Student: The target is a eukaryotic deoxyuridine 5'-triphosphate nucleotidohydrolase: MTAAESNKTAPPTPPPAKRVKTTSTETMASTTTEVPTLSQSPPLLIKKLSNTAKLPTRGSAFAAGYDLYASQATSIPARGKALVETDISIAVPAGTYGRVAPRSGLASKHFIDTGAGVIDADYRGPVKVLLFNHSETEFPVAVGDRIAQLIVERIYTPEVVEVQELEESVRGAGGFGSTGTN

The starting minibinder is: GSISPSAEEIRAYAEINADPELKRKAFEAYKQMKAENGIEDEEEDDEDDFLISVKRLPKSYRRKFRAKYRRLLQ

This is the structural model for those sequences.
């Protein structure tokens, strides 16, 4: 079965550099020989599914993740779990997936952890956040609380090929702190 | 139970989350309540996240917070 529609061809080659320019008059700019700009990520597309949904936001220019916001009030029982609504649907760029990760403050201060959290690039259903509460006290969630973060991560999805042998590597089968000595 | 915020409190937090001016006033009320009651935290809360800590306070402190907040609303 060939299901290659979501498997885009390699990004188009940047336009070829223009031929070497020998024109010398009125040249204010080097003709298309400028250093290639770094490619920008395709946008992260968000659809709000309700009037209480909020767009994911980054807390700083270098934040790894986008804050996810609760769209409905709920509570995470002590030592329990809850599935928290965001009322957004997302489209992550091709070649990436969305990972729902814990917010460090919630984890360290309030013992809130995330479960599951893989959002495939073709998923268009509502994003929901599975939260575990490892504390002995209930954790209440209000509409608009920042409950998790979304990280968009590049991945490769290569064909699976069985082999009988693998090439030897420096690490070999060593796992942790491999060495050549016994 | 006796520690958990009421449904009314949860709705109030949602209103604060939705309005930057209310959030600023609520954050000021929170700081004043902590200062007046000698509450010291190892990590500082910020204006975007302090309500998570408020929800975990004992009921008596949440009541003091709400009183301060209402006063700042005037």
């Amino acid at each position: 079965m060939t299901a290659a529609e979501s498997n885009k061809t390699a990004p188009p080659t940047p336009p070829p550099a223009k031929r070497v320019k020998t024109t010398s008059t009125e040249t204010m700019a080097s003709t298309t020989t400028e250093v290639p700009t770094l490619s920008q990520s395709p946008p992260l597309l968000i659809k709000k599914l309700s009037n209480t949904a909020k767009l994911p936001t980054r807390g700083s220019a270098f934040a790894a993740g986008y804050d996810l916001y609760a769209s409905q009030a709920t509570s995470i029982p002590a030592r329990g779990k809850a599935l928290v609504e965001t009322d957004i649907s997302i489209a992550v760029p091709a070649g990436t997936y969305g990972r729902v990760a814990p917010r460090s403050g919630l984890a360290s201060k309030h013992f809130i952890d995330t479960g599951a959290g893989v959002i495939d690039a073709d998923y268009r259903g509502p994003v929901k956040v599975l939260l575990f509460n490892h504390s002995e006290t209930e954790f209440p969630v209000a509409v608009g609380d920042r409950i998790a973060q979304l990280i968009v991560e590049r991945i490769y999805t290569p064909e699976v090929v069985e082999v009988q042998e693998l090439e030897e590597s420096v690490r070999g089968a060593g796992g942790f702190g491999s060495t050549g000595t016994n | 139970g006796s520690i958990s915020p009421s449904a009314e409190e949860i709705r109030a937090y949602a209103e604060i989350n939705a309005d930057p001016e209310l959030k600023r006033k609520a954050f000021e009320a929170y700081k004043q309540m902590k200062a007046e009651n000698g509450i010291e935290d190892e990590e500082e809360d910020d204006e975007d996240d302090f309500l998570i800590s408020v929800k975990r306070l004992p009921k008596s402190y949440r009541r003091k917070f709400r009183a301060k907040y209402r006063r700042l609303l005037q």

Where do they meet?

Tutor: Mainly along the target's stretch from Thr137 to Arg146, with its Arg103, Leu106 and His110 nearby. Every structure and every effect on binding here is a computer prediction, not a measurement. Each candidate edits the parent, the best binder so far.

Student: Binder Ile10, in the first helix, rests on target Ala142. Would Ile10→Phe bind any differently?

Tutor: Yes, more strongly, by prediction, so it becomes the parent. The ring reaches target Ala73, Pro140 and Val141 as well as Ala142, probably burying more nonpolar surface.

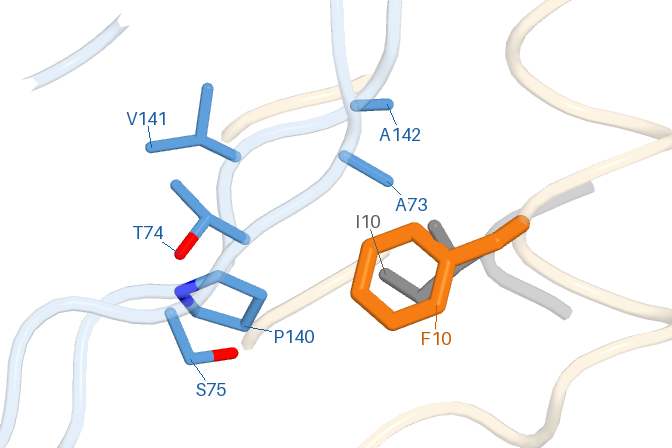
Ile10→Phe near target Ala73 and Pro140 to Ala142, with the old side chain gray, the new orange and target residues blue. Dashes in these pictures mark polar contacts in a single prediction; the discussion ignores those that don't recur across predictions.

Student: In the binder's loops, Ile3 grazes target Thr137, Glu43 pairs with target Lys109, and Asp49 with target Arg103 and Arg146. Keep or cut Ile3→Glu, Glu43→Leu and Asp49→Asn?

Tutor: Cut; predicted binding is far worse, with no reliable pose. Removing two salt-bridging acids is a plausible cause, though no edit is isolated.

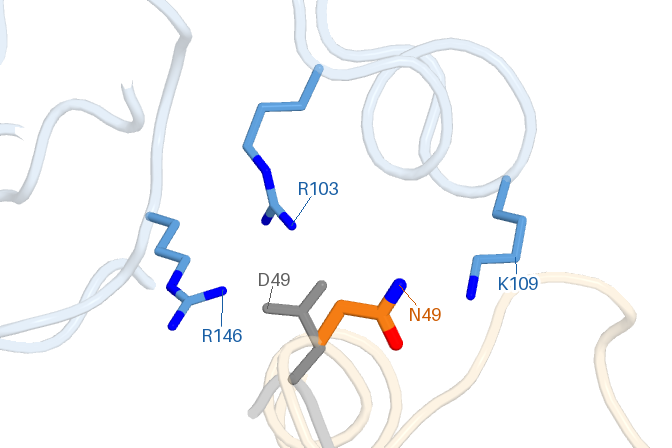
Asp49→Asn with target Arg103, Lys109 and Arg146.

Student: Lys55, in the binder's third helix, lies on target Pro140 and pairs with target Asp145. What would you expect from Lys55→Arg?

Tutor: Probably much weaker binding, so the parent stays. The model cannot place this candidate confidently. The charge is conserved, and the contacts don't explain the loss.

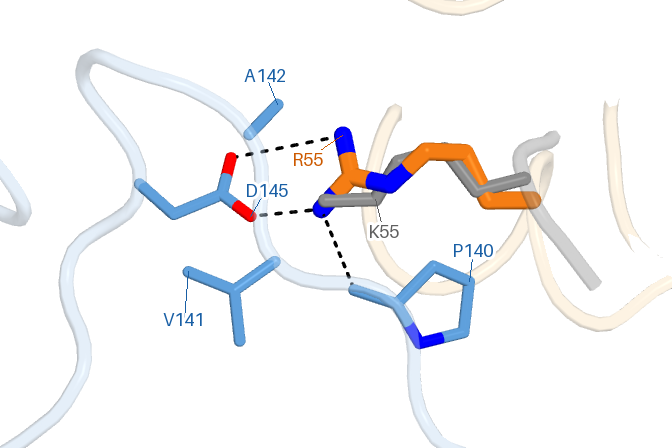
Lys55→Arg with target Pro140 to Ala142 and Asp145.

Student: Ala14, in the first helix, touches target Val143. Does Ala14→Phe weaken or strengthen binding?

Tutor: It weakens predicted binding greatly and is dropped. No dependable pose emerges; perhaps a ring cannot fit where a methyl group did.

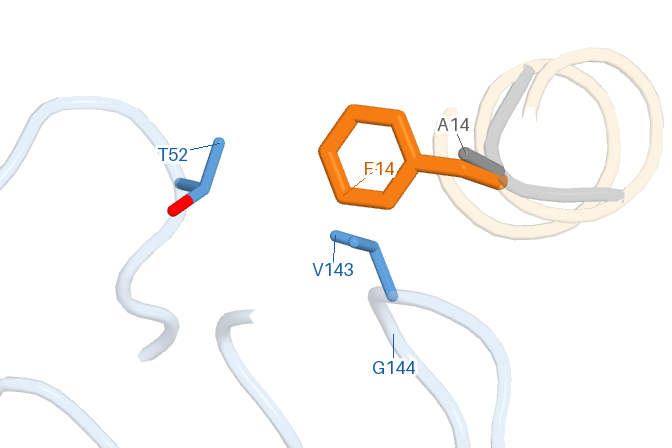
Ala14→Phe overlaid on the parent's pose, near target Val143 and Gly144.

Student: Arg56, in the third helix, hydrogen-bonds to target His110 and the Glu138 backbone, and lies against His110, Thr137 and Phe139. Is Arg56→Tyr harmful or helpful?

Tutor: Very harmful, the prediction suggests, so it goes. The placement becomes uncertain. A rigid ring may be unable to make the hydrogen bonds that a flexible side chain reaches.

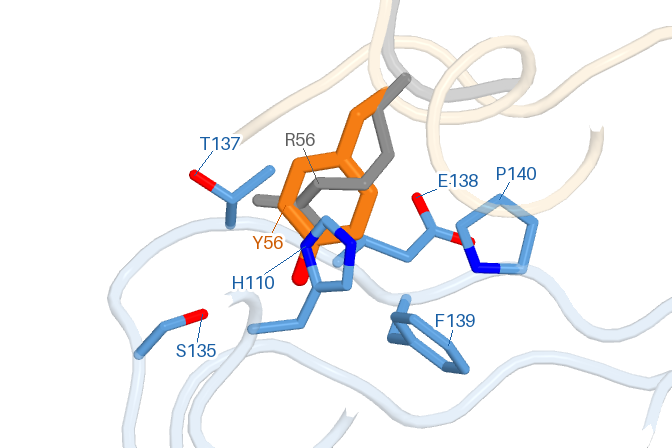
Arg56→Tyr with target His110 and Thr137 to Pro140.

Student: Binder Asn17 hydrogen-bonds to target Asp145 and the Val143 backbone, Glu44 has no steady partner, and Lys55 pairs with target Asp145. Would Asn17→Gln, Glu44→Asp and Lys55→Tyr change binding?

Tutor: Yes, it is predicted to be far weaker, without a convincing pose, and the parent stands. Glutamine may overshoot asparagine's partners, and tyrosine lacks the charge, but the effects cannot be separated.

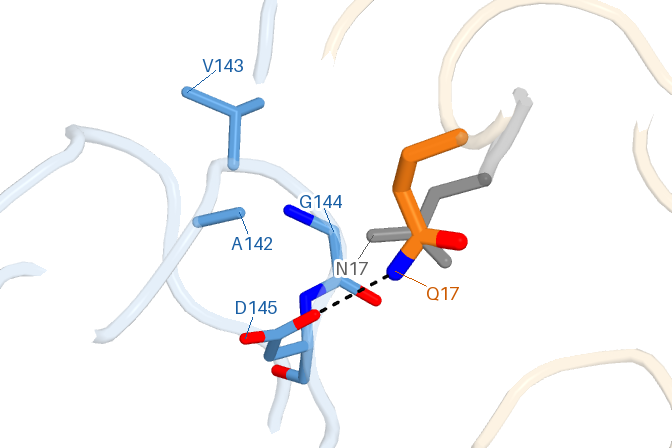
Asn17→Gln with target Ala142 to Asp145.

Student: Binder Asp45 has no steady contact in this parent. Ile52, in the third helix, sits against target Leu106, His110 and Phe139. What's your call on Asp45→Glu, Ile52→Phe and Lys55→Arg?

Tutor: Keep all three; predicted binding improves. Phe52 retains those contacts and adds target Asp145, perhaps filling the hollow better. Arg55 holds lysine's partners, and Glu45 stays free. Since Lys55→Arg alone fared badly, its effect seems to depend on the accompanying edits.

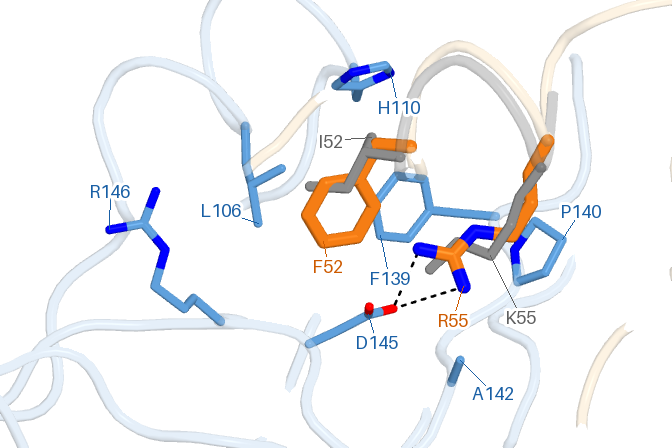
Ile52→Phe and Lys55→Arg with target Leu106, His110, Phe139, Pro140 and Asp145.

Student: Binder Asp46 brushes target Arg146, Phe52 occupies that hollow, and Arg56 bonds to target His110. What should Asp46→Glu, Phe52→Met and Arg56→Gln do?

Tutor: Probably weaken binding greatly, so none is kept. Glu46 and Glu45 gain salt bridges to target Arg146 and Lys109, and Gln56 bonds to the target's Glu138 backbone. But positions 52 and 56 both lose target His110, which may outweigh those gains.

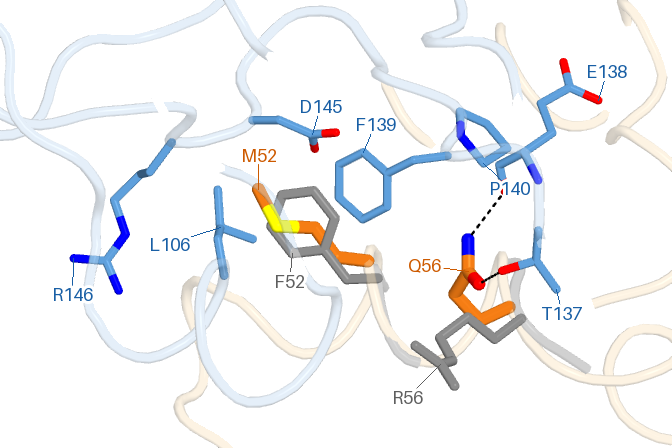
Phe52→Met and Arg56→Gln with target Leu106, Glu138, Phe139, Asp145 and Arg146.

Student: Binder Ala12 and Glu45 have no steady contacts, and Arg56 still meets target His110. Do Ala12→Leu, Glu45→Gly and Arg56→Gln weaken or strengthen binding?

Tutor: They strengthen it in the prediction, giving a new parent. Gln56 trades target His110 for the Glu138 backbone, while Leu12 and Gly45 stay off the interface. Binder Asp48 gains a salt bridge to target Arg146, possibly because glycine loosens the loop. Credit cannot be assigned, but Gln56 is evidently acceptable in this setting, with Phe52 present.

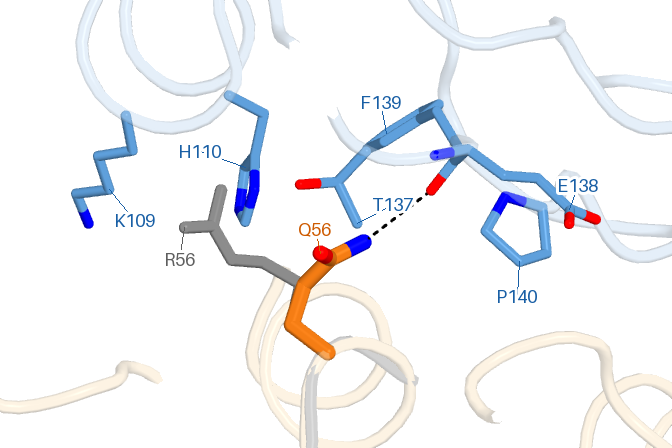
Arg56→Gln with target His110 and Thr137 to Pro140.

Student: Binder Ser4 hydrogen-bonds to target Glu138, Asp48 pairs with target Arg146, and Asp49 with both Arg103 and Arg146. Are Ser4→Lys, Asp48→Tyr and Asp49→Thr harmful or helpful?

Tutor: Apparently very harmful in the model, which finds no trustworthy pose, so they are discarded. Leaving the two arginines without these acids is a likely cause, though Lys4 may contribute.

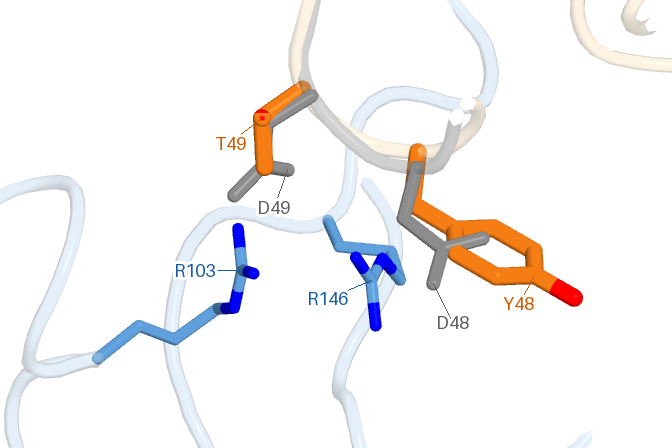
Asp48→Tyr and Asp49→Thr overlaid on the parent's pose, with target Arg103 and Arg146.

Student: Tyr13, in the first helix, leans on target Ala142. Would Tyr13→Phe bind any differently?

Tutor: No, predicted binding is essentially unchanged, and the parent keeps tyrosine. Phe13 lightly touches target Ala142 and Val143, suggesting the hydroxyl adds little.

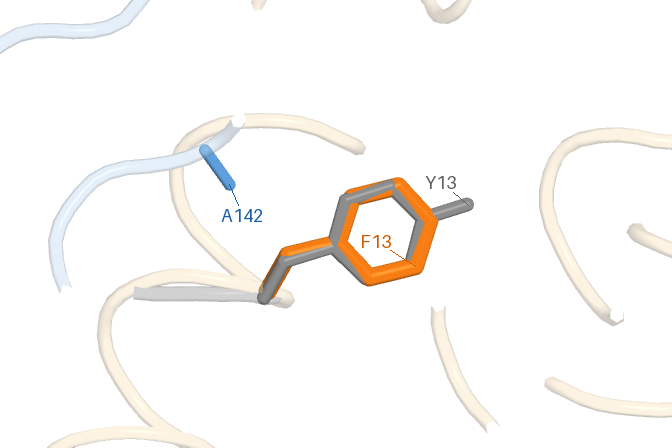
Tyr13→Phe with target Ala142.

Student: Binder Ala14 now only grazes target Val143, Glu43 has no steady partner, and Asp49 bridges the two target arginines. Keep or cut Ala14→Val, Glu43→Gln and Asp49→Ala?

Tutor: Cut; computed binding falls sharply and the pose is unresolved. Crowding at 14 or the lost charge at 49 would each fit earlier results.

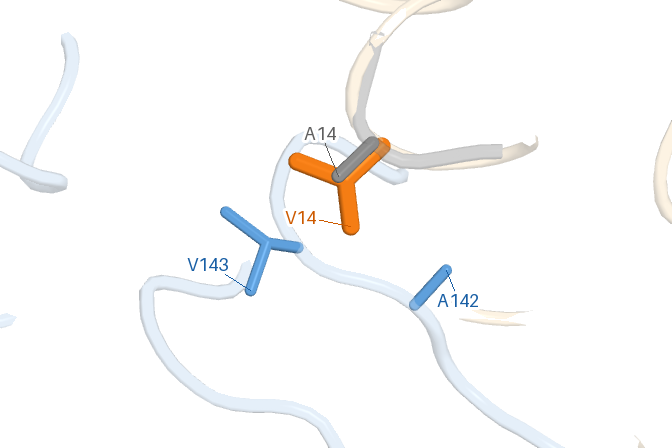
Ala14→Val overlaid on the parent's pose, with target Ala142 and Val143.

Student: Ser53, in the third helix, just reaches target His110. What do you expect of Ser53→Trp?

Tutor: Probably far weaker binding, so serine stays. The model settles on no clear arrangement. A light contact need not mean spare room, and tryptophan may collide with the target.

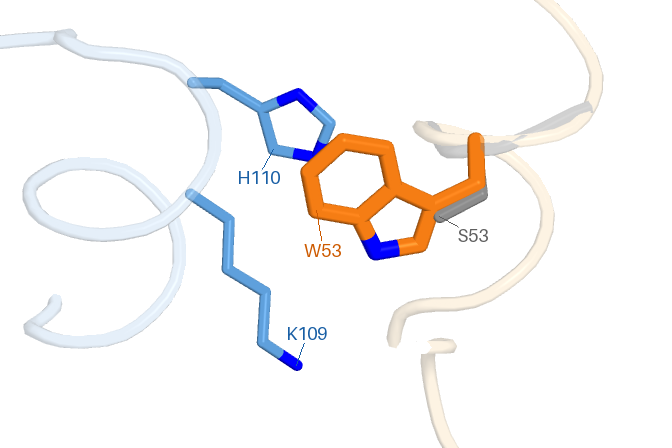
Ser53→Trp overlaid on the parent's pose, with target Lys109 and His110.

Student: Binder Pro5 rests on target Pro140, Phe52 sits in its hollow, and Gln56 bonds to the target's Glu138 backbone. Do Pro5→Asn, Phe52→Ile and Gln56→Arg weaken or strengthen binding?

Tutor: They weaken predicted binding greatly and are dropped. Arg56 regains target His110, but Asn5 loses Pro140, and Ile52 loses Leu106 and Asp145. Binder Ser4, Phe10 and Asp48 also shed contacts, suggesting a broadly looser fit.

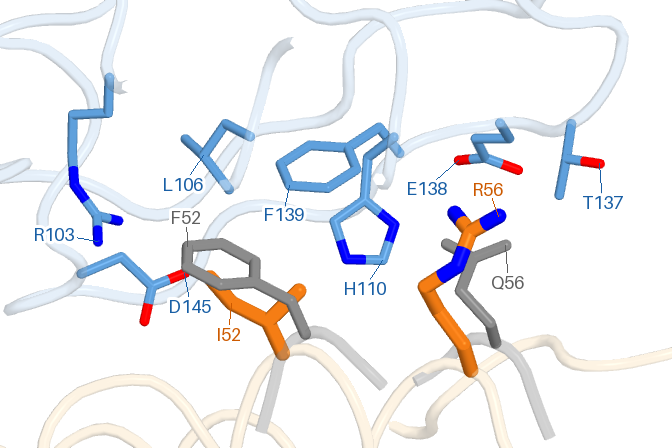
Phe52→Ile and Gln56→Arg with target Leu106, His110, Glu138, Phe139 and Asp145.

Student: Binder Phe10 covers target Ala73, Pro140 and Ala142, Tyr13 meets Ala142, and Phe52 spans Leu106, His110, Phe139 and Asp145. Are Phe10→Ile, Tyr13→Phe and Phe52→Ile harmful or helpful?

Tutor: Very harmful, by prediction, so the parent remains. Ile10 only skims target Ala73, Ile52 keeps just His110 and Phe139, and binder Asp48 loses its salt bridge. Tyr13→Phe was neutral alone, so the two lost rings are the likelier cause.

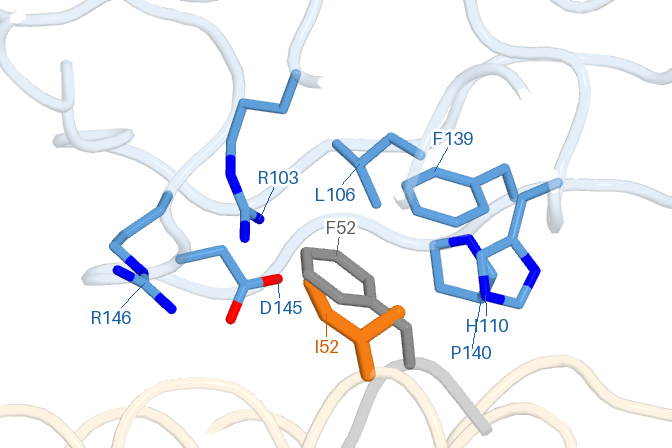
Phe52→Ile with target Leu106, His110, Phe139 and Asp145.

Student: Which design comes out best?

Tutor: The one carrying Ile10→Phe, Ala12→Leu, Asp45→Gly, Ile52→Phe, Lys55→Arg and Arg56→Gln. It has a confident modelled interface and is predicted to bind far better than the start: GSISPSAEEFRLYAEINADPELKRKAFEAYKQMKAENGIEDEEEGDEDDFLFSVRQLPKSYRRKFRAKYRRLLQ

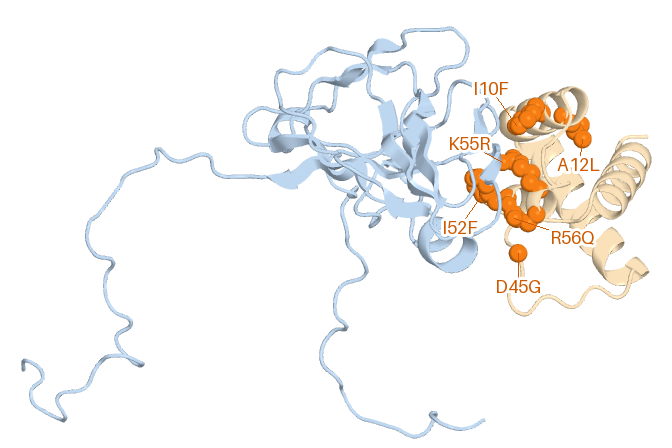
The final complex, with the target pale blue, the binder pale orange and side chains that differ from the start as orange spheres.

Student: What does this target want from a binder?

Tutor: The predictions favor two aromatic anchors: Phe10 over target Ala73, Pro140 and Ala142, and Phe52 against target Leu106, His110 and Phe139. Only the first is tested alone. They also favor acids at binder 48 and 49 facing the target's arginines, and a positive side chain at 55 facing target Asp145, with arginine succeeding only alongside Phe52.

In the best model, binder Ser4, Asn17 and Gln56 supply hydrogen bonds along the target's Glu138 to Asp145 stretch, and Pro5 rests on target Pro140. Either tyrosine or phenylalanine serves at binder 13.

The predictions argue against bulk at binder 14 and 53 and tyrosine at 56. Every candidate that removes the charge at 49 or replaces Phe52 also fares much worse, although each carries other edits too.